The site on this DUF2442 domain-containing protein from Pseudomonadaceae posed a mixed chemical problem: aromatic rings lay among acidic and basic side chains, so a binder had to cover nonpolar surface without stranding the charges beside it. All structures were modelled, and every effect on binding was a prediction from scoring them, not a measurement.

Target sequence: MNSKLRIAAVEPLPAKHSLRLTWSDGRALNVNLAEAIHTFAVLTPLQDPALFQQAQVGEWGFDVAWPGDIEVSAATLYRLAMEQAGQAMPKRAFKDWMHRHGLSLTGAAQALHLTRRTITAYSSGPNPIPYHIALACKGWEVLHGAGSYPVAESERGQYCVEAASTKPKKSASKRKPTNKNGAL

Starting 70-residue minibinder: MKSEIEKVAEEIKDVVLDAYNRRSSNEDKFGRNLKKPRRRRRRAIEFIGKLESGEALPSDAEKFLKELFQ

Predicted complex (target, then binder):
Amino acid sequence: MNSKLRIAAVEPLPAKHSLRLTWSDGRALNVNLAEAIHTFAVLTPLQDPALFQQAQVGEWGFDVAWPGDIEVSAATLYRLAMEQAGQAMPKRAFKDWMHRHGLSLTGAAQALHLTRRTITAYSSGPNPIPYHIALACKGWEVLHGAGSYPVAESERGQYCVEAASTKPKKSASKRKPTNKNGAL
Amino acid sequence: MKSEIEKVAEEIKDVVLDAYNRRSSNEDKFGRNLKKPRRRRRRAIEFIGKLESGEALPSDAEKFLKELFQ
């Protein structure tokens, strides 16, 4: 779906390694590429600000390109921009969730009540992961995963811990003011 | 009709874009050789020019795409 978006315009921003992208649907999104530039050898020349500023929209808006056969696809840029804006779950965070909990593709599908095909699309595909999946992964962790804190057992099928979780005692609700501590 | 040529051209662009995005968008695939995806895009640009000039017909598009991805 979103993989059909094309880039209509690109503008390097004053912030280091940042671009403003206008998409074929008229939206404008910012993206920062510093992590990608430091992670992937093919992008290393973009550490030079003079080269980075030469960003241009590739043919038909399929990518942003720089001299030296350097390019980043529209789908990758869109996914990163959405992740950085807090509108999509980062792909790395999803893969880390699976790894921390020993979940296979099938195990993650069962955990989230999704198909294995959908889990494969999140872990390996080009599209942004819907933000609500981050919430589901966190909810699943509260109920089942646990790292160093326990997950309360269900008394009747309720696994939320209330967080009971160790929660930080949260409790969320109660309102209590932070300063109530006061004094005691 | 001109609408048919425009529809076929957009279908070709969408197919080529989807393939390009799959090749170039996977995090583990940064740095992949993109010569084949670039060549496909260039050949698609040329074919669409032939559709617009009348040198190629919309009915040629299926064969073109099949050959492009061999």
């Amino acid at each position: 779906m979103n993989s059909k978006l094309r880039i209509a315009a690109v503008e390097p921003l004053p912030a280091k390694h940042s671009l403003r992208l206008t998409w074929s649907d008229g939206r404008a999104l910012n993206v920062n590429l510093a992590e990608a530039i430091h992670t992937f050898a093919v992008l290393t020349p973009l550490q030079d600000p003079a080269l980075f500023q030469q960003a241009q929209v590739g043919e038909w808006g399929f990518d942003v390109a720089w001299p030296g056969d350097i390019e980043v696809s529209a789908a990758t840029l869109y996914r990163l921009a959405m992740e950085q804006a807090g509108q999509a779950m980062p792909k790395r965070a999803f893969k880390d969730w699976m790894h921390r909990h020993g979940l296979s593709l099938t195990g993650a599908a069962q955990a989230l009540h999704l198909t294995r095909r959908t889990i494969t699309a999140y872990s390996s595909g080009p599209n942004p992961i819907p933000y609500h999946i981050a919430l589901a992964c966190k909810g699943w962790e509260v109920l089942h995963g646990a790292g160093s804190y326990p997950v309360a057992e269900s008394e009747r099928g309720q696994y939320c811990v209330e967080a009971a979780s160790t929660k930080p005692k949260k409790s969320a609700s109660k309102r209590k003011p932070t300063n109530k501590n006061g004094a005691l | 009709m001109k609408s048919e040529i425009e529809k076929v051209a957009e279908e070709i662009k969408d197919v080529v874009l989807d393939a390009y995005n799959r090749r170039s968008s996977n995090e583990d695939k940064f740095g992949r050789n993109l010569k084949k995806p670039r060549r496909r895009r260039r050949r698609a640009i040329e074919f669409i020019g032939k559709l617009e000039s009348g040198e190629a017909l919309p009915s040629d598009a299926e064969k073109f795409l099949k050959e492009l991805f061999q």

The binder met the target with two helices and the loop between them. Substitutions refer to the binder, and each mutant was built on and compared with the best design so far.

D14Y/R41I was a far poorer predicted binder than the start. D14 in the first helix had paired with target R6. R41 in the second had lain against target E59, W60 and F62, bridging to E59 and D63. Neither replacement could form salt bridges, but with no reliable pose the cause remained uncertain.

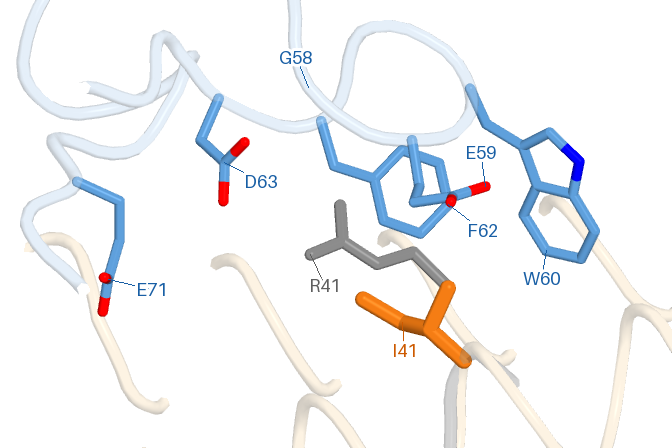
R41I near target E59, W60, F62 and D63, with the old side chain gray, the new one orange and target residues blue. Dashes in these pictures mark polar contacts in a single prediction; the text follows the consensus of the predictions, so the two can differ.

R41Y/I45W was predicted to impair binding. It put two bulky rings where R41 and I45 had covered target E59 and W60. Crowding or the missing charge may have mattered, though this mutant also could not be placed with confidence.

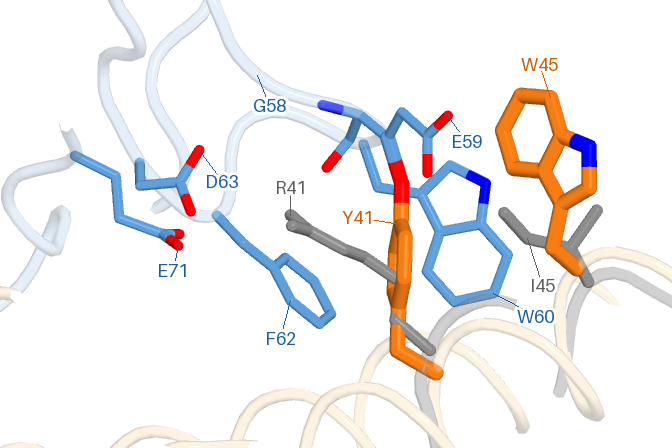
R41Y/I45W near target E59, W60 and F62.

N21S/R41H scored below the start. H41 still touched target E59, W60 and F62 but made none of arginine's polar contacts, suggesting that packing alone was insufficient. However, the shorter S21 also lost a hydrogen bond to the backbone of target S3, so the blame could not be divided.

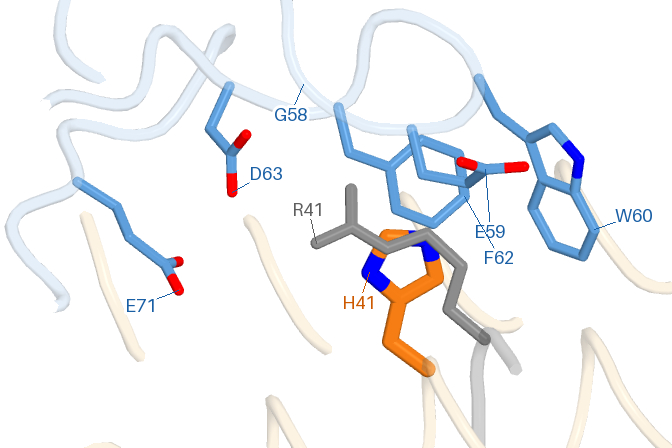
R41H with target E59, W60, F62 and D63.

E10D/K13E left predicted binding about the same. In the first helix, E13 replaced a like-charge encounter with target R6 by a salt bridge, while the shorter D10 lost its own bridge to R6. The two effects may have cancelled.

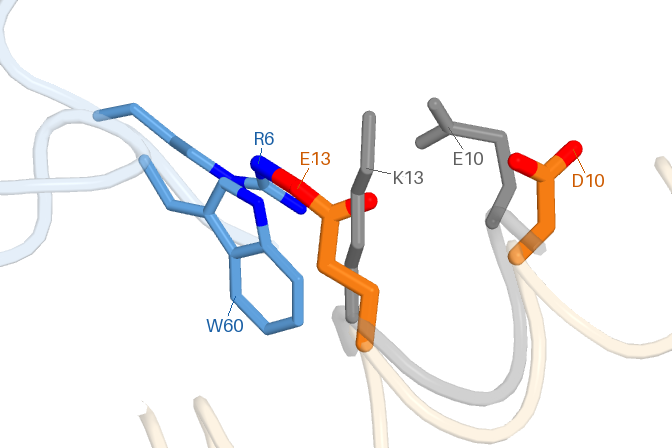
E10D/K13E with target R6 and W60.

D28E/I45R was predicted to improve binding and became the best design so far. R45 stayed against target W60 and formed a salt bridge with E59, although binder R41 lost its bridge to that acid. Loop position 28 had no stable contact before or after, and this exchange of partners did not clearly explain the gain.

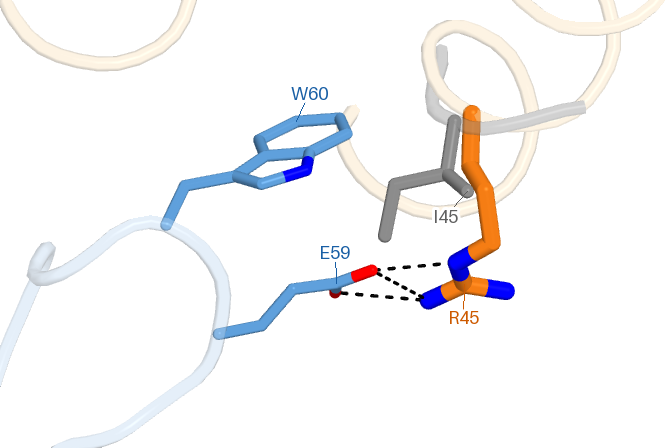
I45R with target E59 and W60.

S24T/S25A scored above that design and was carried forward. At the end of the first helix, T24 kept the hydrogen bond to target S73 and, with its extra methyl group, packed there too. A25 added contact with target G125 beside P126, plus a backbone hydrogen bond to K91. A snugger fit plausibly helped.

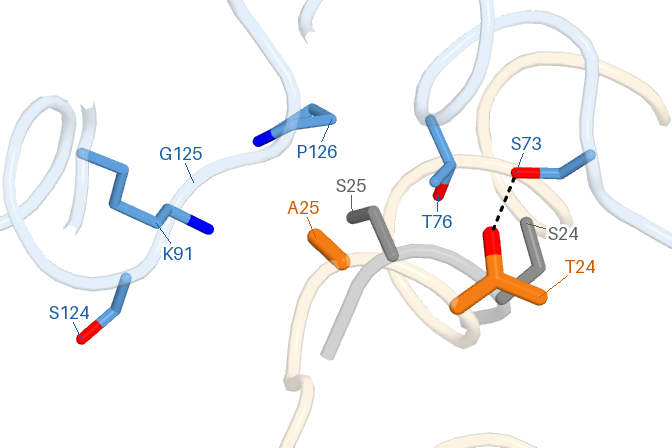
S24T/S25A with target S73, K91, G125 and P126.

F30H/L34H was a poorer predicted binder. In the loop, F30 had rested on target F40, V42, L43 and V72, and L34 on E71. Neither histidine held a contact, probably because a polar ring substitutes badly for hydrocarbon on such a largely greasy surface.

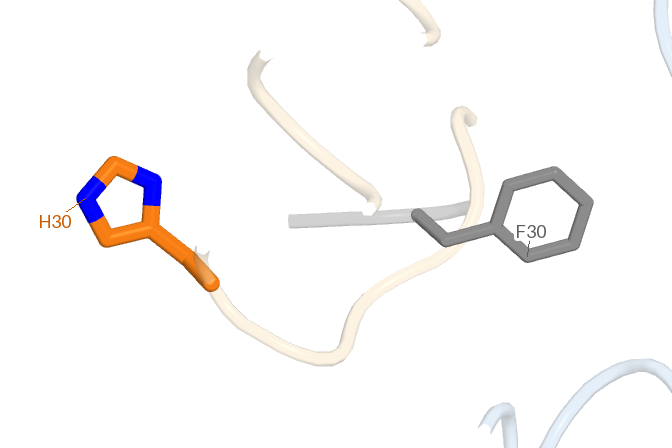
F30H, with the old binder laid onto the new pose.

K13L/R38E scored far below the best design so far. L13 preserved lysine's packing on target R6, W60 and F62. In the second helix, however, R38 had bridged to target E71, and E38 found no partner. Charge reversal near that acid was the likelier cause.

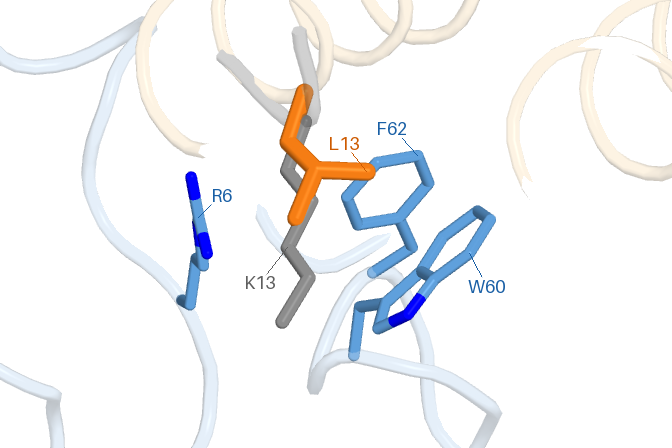
K13L with target R6, W60 and F62.

T24N/R45H was predicted to weaken binding. N24 reproduced threonine's contacts with target S73, while H45 stayed on target W60 and traded the salt bridge to E59 for a hydrogen bond. These modest differences did not identify the culprit.

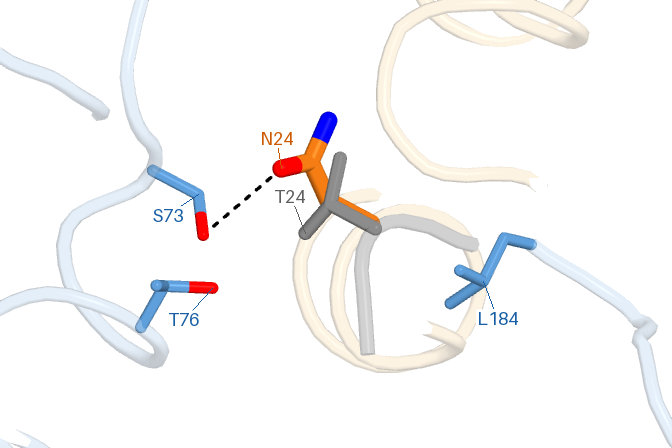
T24N with target S73 and T76.

K13L/V16I scored about level with the best design so far. L13 again kept its packing, and I16 touched target F62 as valine had. Removing the positive charge near target R6 brought no net gain, but leucine appeared tolerable, which pointed further to R38E in the earlier pair.

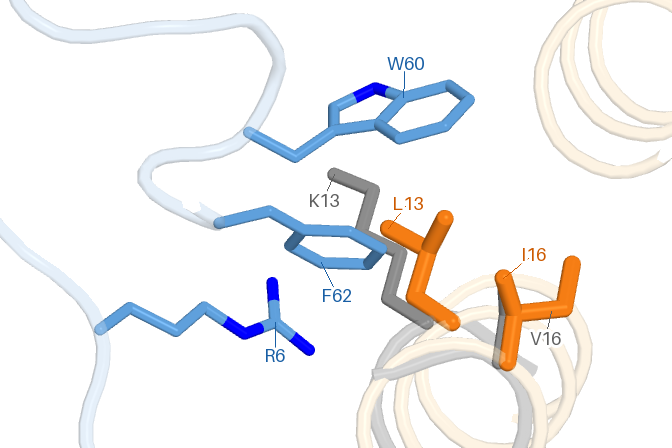
K13L/V16I with target R6, W60 and F62.

E27K/R38L was predicted to impair binding severely. Loop residue E27 had lain on target F40 and paired with R79, while R38 had paired with target E71. Neither replacement engaged the target. Two salt bridges vanished together, and lysine may also have been repelled by R79.

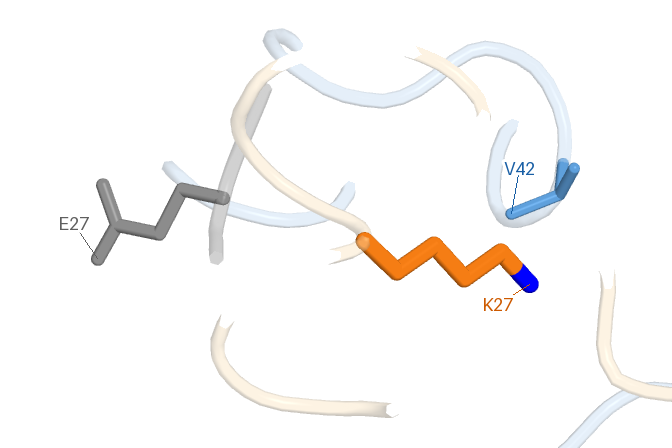
E27K near target V42, with the old binder laid onto the new pose.

R39E/R45I was a better predicted binder and became the best design so far. Restored I45 packed on target E59 and W60, so a salt bridge from this position was evidently dispensable. Position 39 made no lasting contact with either charge. Elsewhere, binder N26 gained hydrogen bonds to target T76, R79 and the S124 backbone, which may have contributed, although T24 lost its bond to target S73.

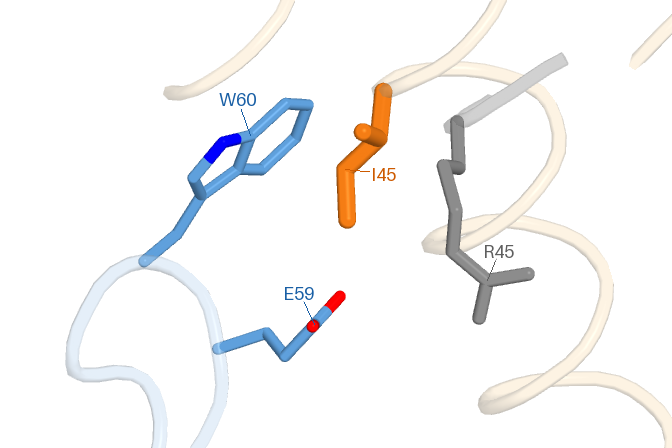
R45I with target E59 and W60.

K13R/Y20W/E28D scored above that design and replaced it. In the first helix, W20 gave up tyrosine's hydrogen bonds to target D63 and E71 for one to the F62 backbone, still packing on F62 and D63. R13 extended its contacts to target F62, and D28 stayed clear. Binder V16 now reached target W60, and R41 regained its bridge to E59. Fuller coverage of the aromatic rings may have outweighed the salt bridges lost by binder E10, D14 and R38.

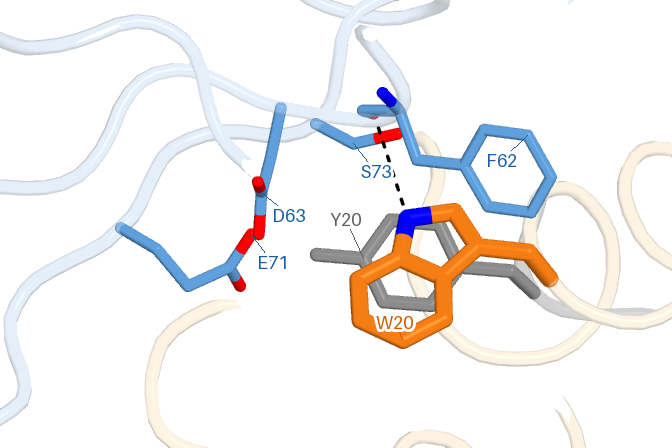
Y20W with target F62, D63, E71 and S73.

V16T/E27L/R42S was a much poorer predicted binder. T16 still touched target W60 and F62, but brought a hydroxyl to their rings. L27 packed on target F40 and T76 without the salt bridge to R79, and neighbouring binder N26 lost its hydrogen bonds to T76 and R79. S42, replacing an unengaged arginine in the second helix, only grazed target E59.

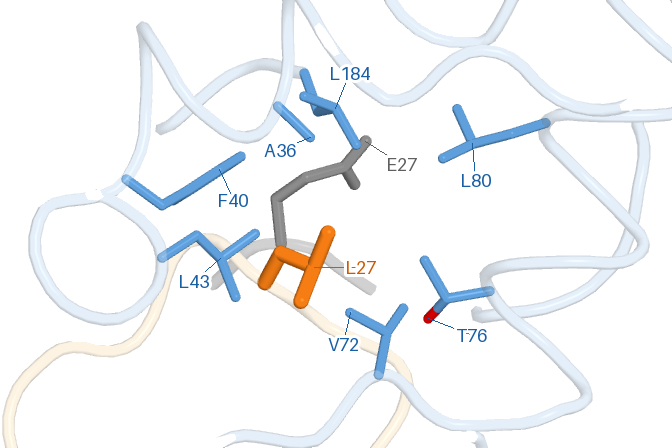
E27L with target F40, L43, V72 and T76.

V16T/E27L also scored far below the best design so far, showing that R42S was not needed for the drop. The same polar contacts of binder positions 26 and 27 disappeared. Leaving target R79 without these partners was a plausible cause, though the effect of T16 was never separated.

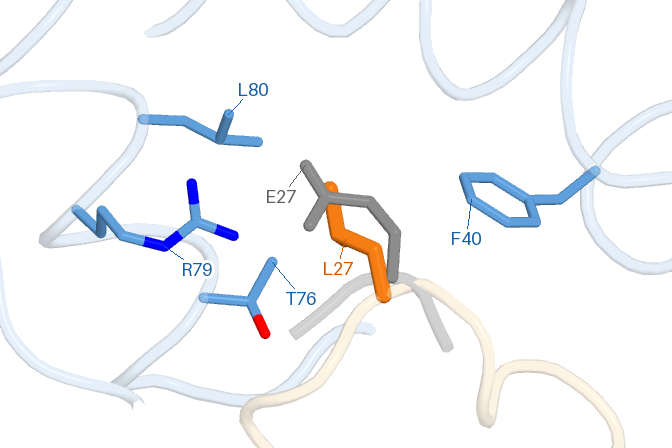
E27L with target F40, T76 and R79.

The overall best was the K13R/Y20W/E28D mutant, a far better predicted binder than the start, with a confidently modelled interface. Positions 28 and 45 having reverted, its net substitutions were K13R/Y20W/S24T/S25A/R39E.

Final sequence: MKSEIEKVAEEIRDVVLDAWNRRTANEDKFGRNLKKPRERRRRAIEFIGKLESGEALPSDAEKFLKELFQ

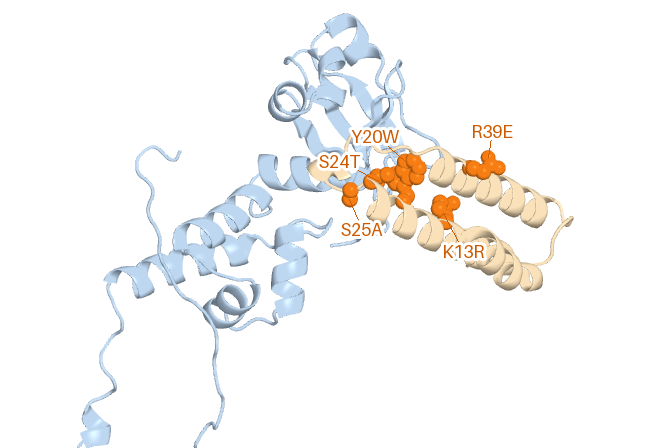
The final complex, with the target pale blue, the binder pale orange and side chains that differ from the start as orange spheres.

The predictions favored covering target W60 and F62 with nonpolar surface from binder V16, L17, W20, A44, I45 and I48, and with a long side chain at 13, where charge mattered little. They favored arginine at binder 41 beside target E59, and at 38 near target E71 and D69, the latter being its final partner. Around the loop they favored compact T24 and A25 at target S73 and P126, hydrogen-bonding N26 and acidic E27 at target R79, and hydrophobic F30 and L34 against target F40, L43, V72 and E71. Because substitutions always came in groups, the warnings were inferences: avoid replacing R38 or R41, removing the acid at 27, or putting polar side chains at 16, 30 and 34.